# A nanobody against a Bacillota helix-turn-helix protein

The target is a TFIIEalpha/SarR/Rpc3 helix-turn-helix domain-containing protein from Bacillota, possibly represented here by a single domain.

Target sequence: MLQITLPEYFVQVNNRLPEEAGRVLNALTEHGGMNKEELSLTSKVKRAVLDHVIMQLYALGLINVNTEGKSKICSLTGLGMDFLTIEANNDIEGLG

Starting nanobody (VHH): QVQLQESGGGLVQPGGSLRLSCAASGFHVITVSMSWVRQAPGEGREWVSRIDSLGGNKYYADSVKGRFTIARDNVKNTLYLLMDSLKSDDTAVYYCARSLLPTDDLSEFDYWGQGTQVTVSS

Backbone model:
């Protein structure tokens, strides 16, 4: 039975998520919470792909999606912020 | 505010090694495409290497494949270029740059550092 830490799990998540998820997380970090239309434009992720990425990030607990009227507002969670600071998996000769 | 600051350049003999660093602030290096670009004296800018977001792939120009390694440290929010087997042709100012899209197209890079000089000379 394998036992892994949360940082080790996040390295695996990091290797599985599509690069569009990075752009979504970047947009939310730089600009705060936003609706899906704003997020699509800011992250340069097309709407159909964005919907899949949002579902992935939400299921992993990295973002919240809150309904405000007809809009769904996406924002980072505390866990999402932690994910962005995990140790790089390309450590060359003791690089931190 | 997004800022990029390169360091680690210097004078080195052919066959030598250097490690360049690019300290980033205002964003997390893991979320975007990060590249190294160089400009040799009297020449235009040449894309050197890229690492894509998250667990992203690494890419290298043919002229540096097998000699250079791109890496990043998400805790320190720093991009690296490890340069081995340096040649006189590698003499250039080296820049780190950011792109939201995973591309080698320099026109898509939205933020650039100020550069660090690498000189390979006997």
């Amino acid at each position: 039975m394998l036992q892994i830490t949360l940082p080790e799990y996040f390295v695996q998540v990091n290797n599985r998520l599509p690069e569009e998820a990075g752009r979504v997380l970047n947009a939310l970090t730089e600009h705060g919470g936003m609706n899906k239309e704003e997020l699509s434009l800011t992250s340069k992720v097309k709407r159909a792909v964005l919907d899949h990425v949002i579902m992935q990030l939400y299921a992993l607990g990295l973002i919240n999606v809150n309904t405000e009227g007809k809009s769904k507002i996406c924002s980072l969670t505390g866990l999402g912020m932690d994910f962005l600071t995990i140790e790089a998996n390309n450590d060359i000769e003791g690089l931190g | 505010q997004v800022q990029l600051q390169e360091s680690g350049g210097g004078l080195v003999q052919p066959g030598g090694s250097l490690r360049l660093s690019c300290a980033a602030s205002g964003f997390h290096v893991i979320t975007v495409s990060m590249s190294w670009v160089r400009q040799a004296p009297g020449e235009g800018r040449e894309w050197v290497s890229r690492i894509d977001s998250l667990g992203g792939n690494k890419y290298y120009a043919d002229s540096v494949k097998g000699r250079f390694t791109i890496a990043r440290d998400n805790v320190k929010n720093t991009l690296y270029l490890l340069m081995d087997s340096l040649k006189s042709d590698d003499t250039a100012v080296y820049y780190c740059a950011r792109s939201l899209l995973p591309t080698d197209d320099l026109s898509e890079f939205d933020y650039w550092g100020q550069g660090t000089q690498v000189t390979v000379s006997s």

The site comprises helical target residues, including N14, E19, G22, R23, N26, E30 and L84, and the loop at the target's C-terminus. Numbering is sequential along each chain and follows no antibody scheme.

The structures and binding effects, however plausible, are computed rather than measured. Each mutant nanobody is compared with its parent, the best design so far.

## N57R

Binder N57, in CDR2, has no stable target contact. The predicted effect is neutral, and the parent stays. Arginine finds no partner either.

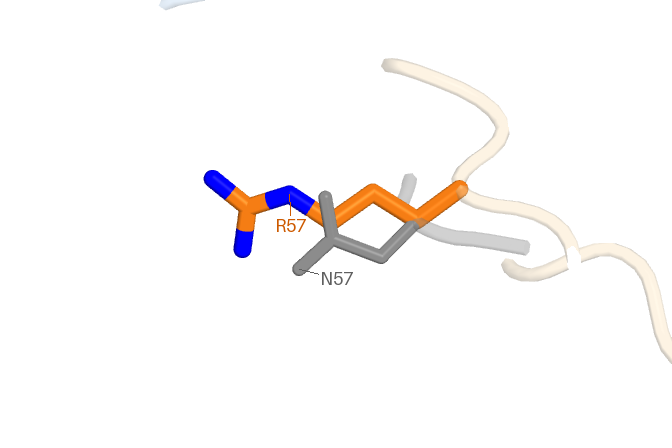
N57R, with the old side chain gray and the new orange; target residues, blue in close-ups, are too distant to appear. Only one of the repeated predictions is pictured each time, with dashes for its possible hydrogen bonds; the text counts only contacts that most of the models share.

## G55P

The backbone of binder G55 hydrogen-bonds to that of target N14. Proline brings a large predicted loss, leaving no reliable binding mode. Its rigid ring and missing amide hydrogen probably disrupt this backbone pairing.

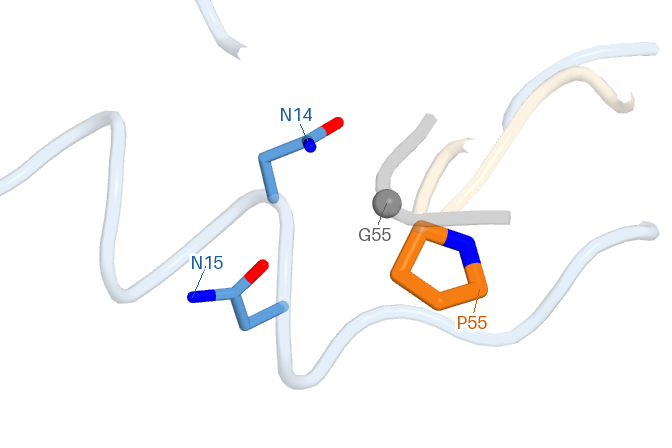
G55P beside target N14 and N15.

## L54Q/R98K

Binder L54 rests against target L17, A21 and G22, its backbone bonding to N14, while R98 in CDR3 forms a salt bridge with target E30. The calculation strongly disfavors the mutant and cannot place it confidently. Burying polar glutamine may be costly, though the shorter lysine could also contribute.

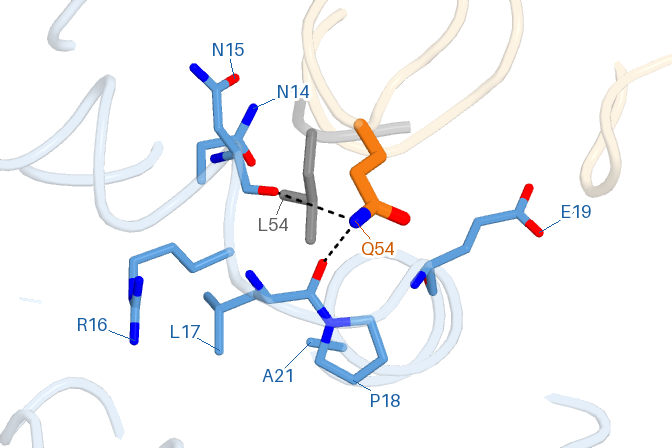
L54Q near target N14, L17 and A21.

## I30G/L54S

Binder I30, in CDR1, touches target L84, and binder L54 covers the patch around target L17. The predicted loss is large, with no dependable complex. Shrinking both side chains presumably removes too much nonpolar contact.

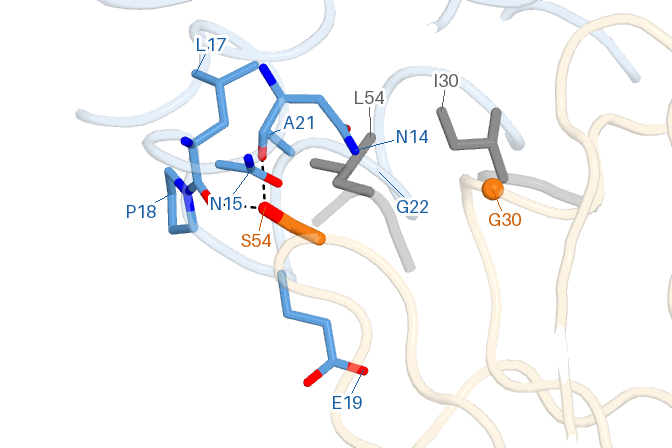
I30G/L54S with target N14, L17, A21 and G22.

## L101D/P102Y

In CDR3, L101 meets target R23 and P102 meets target E19. The predicted effect is negative. Aspartate forms a salt bridge with R23 and tyrosine still contacts E19; elsewhere, binder D73 gains target I92 and binder T31 loses target G22. The ion pair may not repay the cost of shedding water.

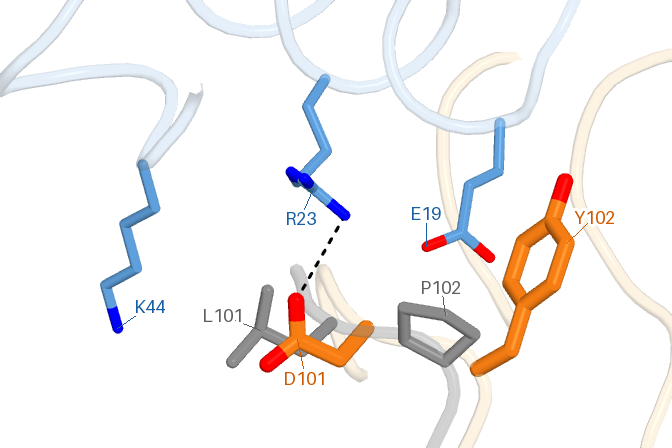
L101D/P102Y with target E19, R23 and K44.

## G55K/K58R

Binder G55 makes its backbone bond with target N14, whereas binder K58 has no steady partner. The calculation favors this mutant, which becomes the parent. K55 trades the backbone bond for contact with target N15, and R58 grazes target N90 and D91. Added contact may explain the gain, but neither change is tested alone.

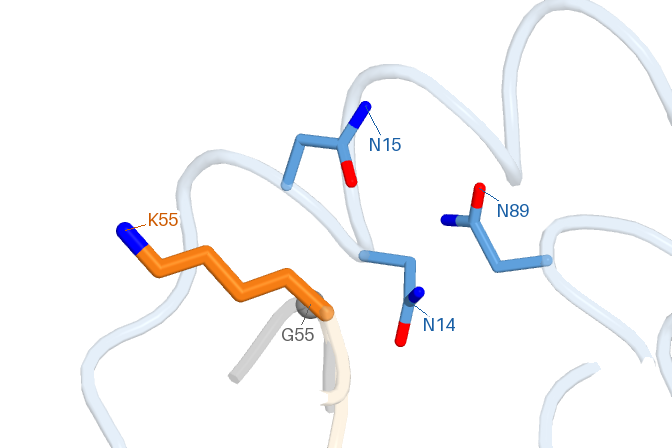
G55K with target N14, N15 and N89.

## I30L/T31A

Binder I30 contacts target L84, while binder T31 lies against target G22 and N26, hydrogen-bonding to the latter. The result is a predicted gain, and both changes are kept. Leucine reaches target F83 as well as L84; alanine keeps the packing without the hydrogen bond. A smaller side chain may sit more comfortably against the helix, though the pair's effects are not separated here.

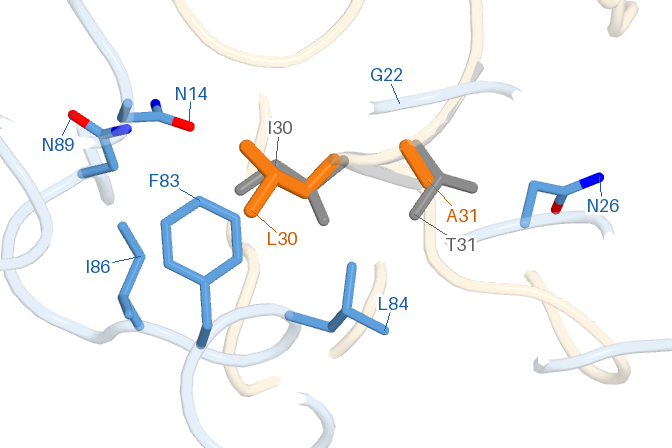
I30L/T31A with target G22, N26, F83 and L84.

## I51R

I51, in CDR2, makes no lasting target contact. The predicted effect is positive, and arginine joins the parent. It lies against target D91 and forms a salt bridge, the likely source of the gain. Backbone bonding to target N14 also passes from binder L54 to K55.

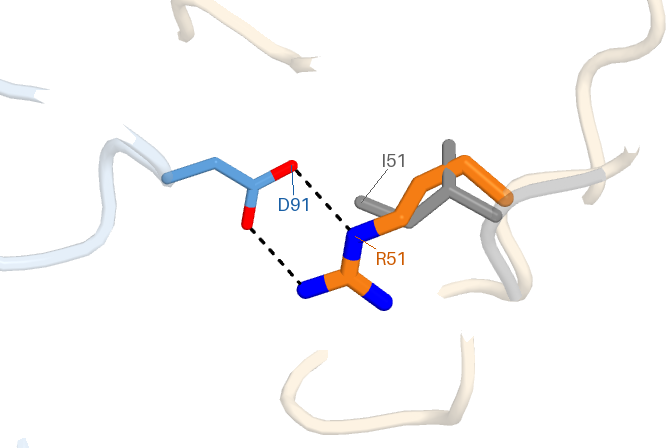
I51R beside target D91.

## A31N/R58Y

Binder A31 touches target G22 and N26, and in this parent binder R58 also pairs with target D91. A large predicted loss follows. Asparagine adds contact with target L25, while tyrosine replaces the salt bridge with a hydrogen bond. Crowding at the helix, lost charge pairing or both may be responsible.

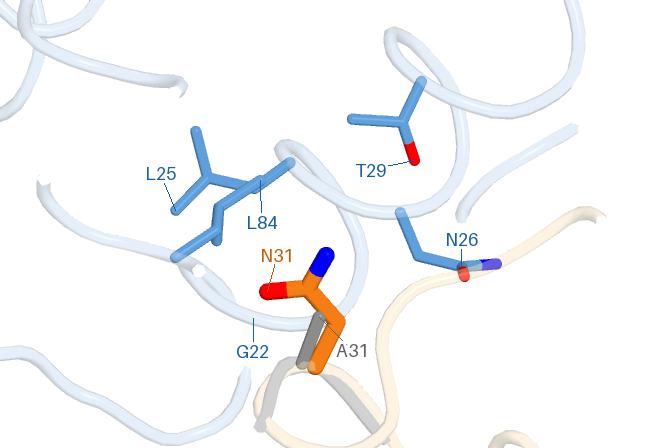
A31N with target G22, L25 and N26.

## R51I/R58K

Both binder arginines form salt bridges with target D91. Reverting them is disfavored by the calculation. Lysine keeps a bridge, but isoleucine only brushes D91, and binder K55 loses contacts with target N14. This fits the inference that R51 supplies a useful ion pair.

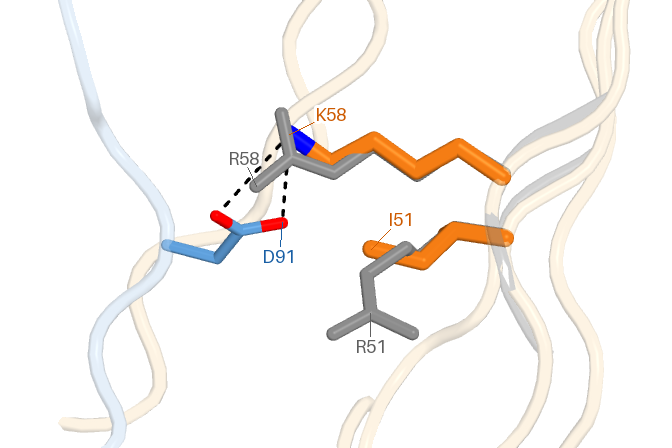
R51I/R58K beside target D91.

## A31N/V32H

Binder A31 and V32 both touch target N26, with A31 also over target G22. The predicted effect is strongly negative, and the binding mode becomes uncertain. There is probably too little room against the helix for this larger pair.

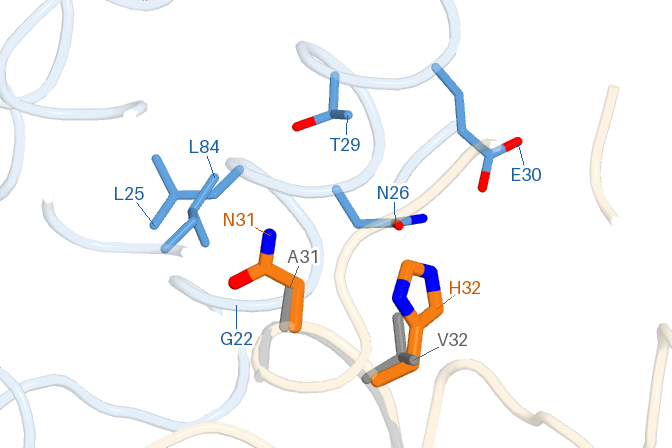
A31N/V32H overlaid on the parent's pose, near target G22, L25 and N26.

## A31T/K55P

Binder A31 faces target G22 and N26; binder K55 contacts target N14 and N15, bonding to N14 through its backbone. The calculation strongly disfavors the pair and yields no trustworthy arrangement. Proline is the likelier cause, given G55P, although threonine may add to the loss.

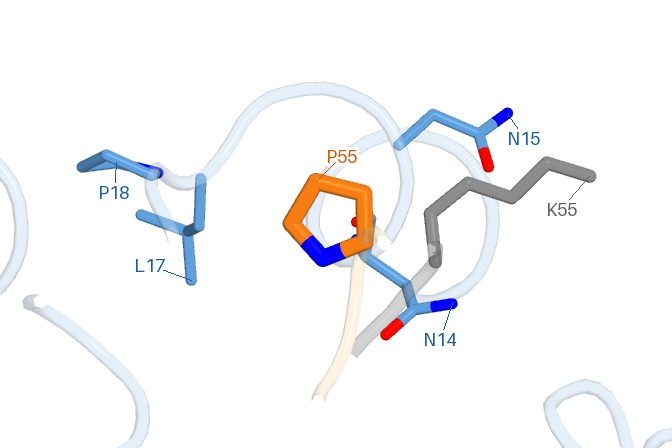
K55P overlaid on the parent's pose, near target N14 and N15.

## H28Y/R58I

H28, in CDR1, lies against target T29 and L84, while binder R58 pairs with target D91. Predicted binding is essentially unchanged, so the parent stays. Tyrosine adds target T85, and isoleucine scarcely reaches D91. Either the effects cancel or neither matters much.

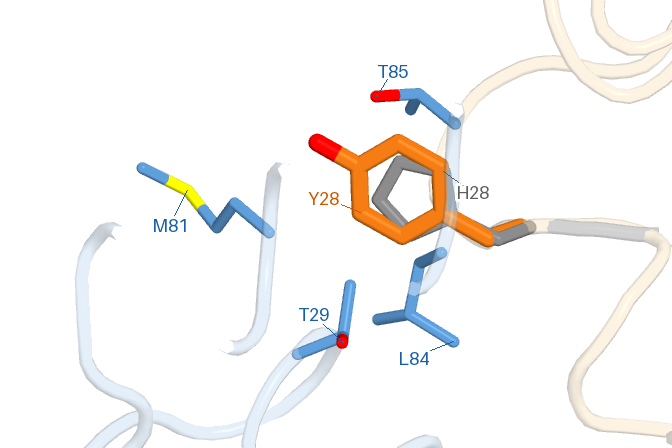
H28Y with target T29, L84 and T85.

## L54H

Binder L54 now nestles among target L17, G22 and F83. Histidine produces a large predicted loss. It keeps those neighbors and hydrogen-bonds to target N14 and the G22 backbone, while binder K55 loses a bond to N14. The new bonds apparently cannot compensate for placing a polar ring in a largely nonpolar pocket.

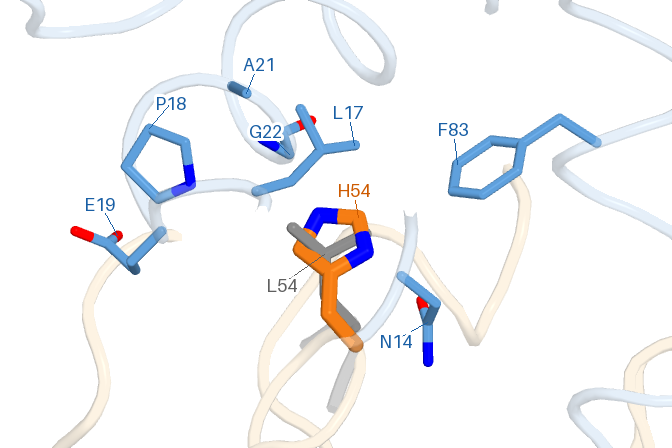
L54H among target N14, L17, G22 and F83.

## L30I

Binder L30 touches target F83 and L84. The calculation is indifferent to this reversion, and leucine stays. Isoleucine contacts only L84, suggesting that reaching F83 matters little and that T31A supplies most of the predicted gain from I30L/T31A.

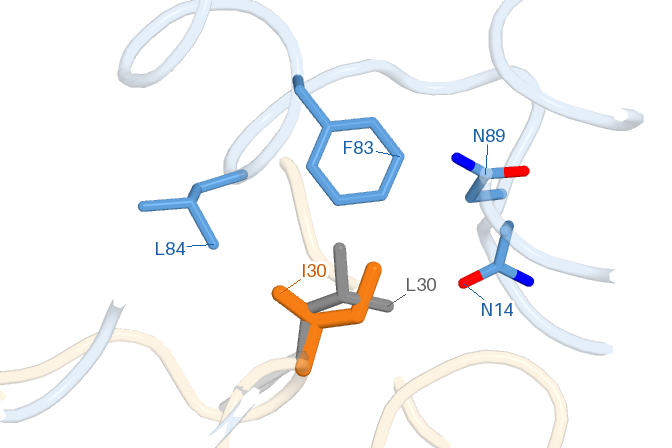
L30I beside target F83 and L84.

## L54E/R98S

Binder L54 occupies the pocket beside target L17, and binder R98 pairs with target E30. The predicted loss is large, and no convincing complex emerges. Burying a carboxylate and removing a salt bridge are both plausible causes.

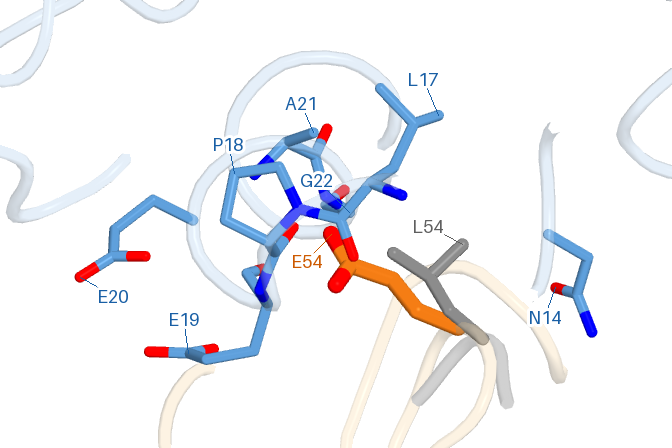
L54E overlaid on the parent's pose, near target L17, A21 and G22.

## A31T/L100T

Binder A31 rests on target G22 and N26, while L100 in CDR3 only skims target E19, R23, N26, T42 and K44. The predicted effect is negative. Binder T31 regains its hydrogen bond to N26, T100 contacts R23, and binder F27 meets target E30. These added contacts do not explain the loss, which nevertheless fits a preference for alanine at position 31.

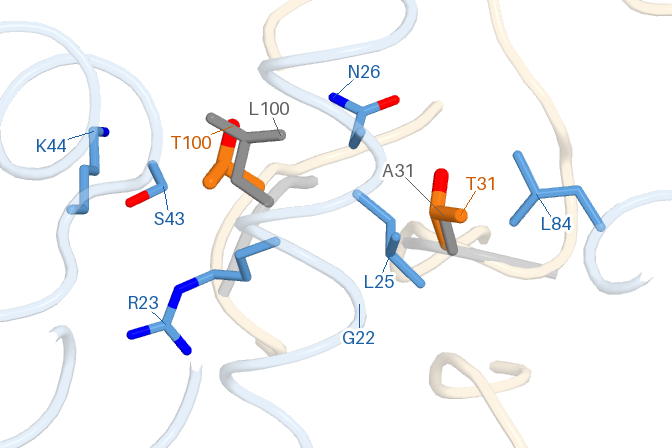
A31T/L100T with target G22, R23, N26 and K44.

## The resulting design

The best design carries I30L/T31A/I51R/G55K/K58R. It shows a large predicted gain over the start, and its interface is modelled with confidence.

Final sequence: QVQLQESGGGLVQPGGSLRLSCAASGFHVLAVSMSWVRQAPGEGREWVSRRDSLKGNRYYADSVKGRFTIARDNVKNTLYLLMDSLKSDDTAVYYCARSLLPTDDLSEFDYWGQGTQVTVSS

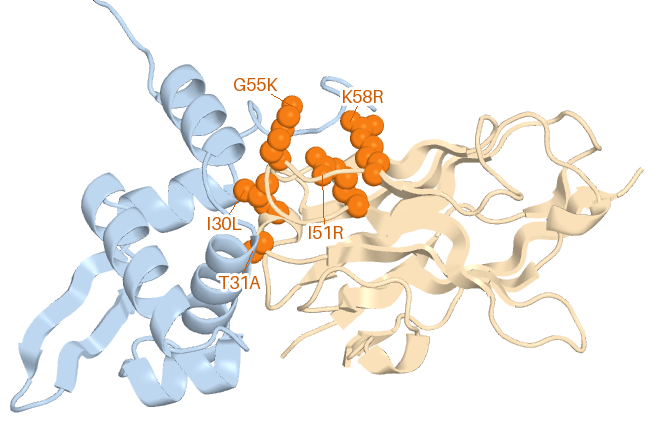
The final complex, with the target pale blue, the binder pale orange and the changed side chains as orange spheres.

## What the target wants

At the target helix bearing G22 and N26, the predictions favor a close nonpolar fit: a small alanine at binder position 31, and leucine at 54 against target L17, G22 and F83. Either leucine or isoleucine at binder position 30 covers target L84. Binder position 55 accepts lysine, whose backbone can bond to target N14.

At the target's C-terminal loop, they favor arginine at binder position 51, paired with target D91; the need for another positive charge at 58 is less clear. The modelled framework also lies along this loop, notably through binder A71 to V75. Binder R98 pairs with target E30, and binder L101 and P102 cover target R23 and E19, although none of these is tested alone.

The predictions argue against proline at binder position 55, polar or charged residues at 54 and, on the evidence of paired changes, larger residues at 31. An added hydrogen bond or salt bridge does not guarantee a predicted gain when it replaces a well-fitted nonpolar side chain.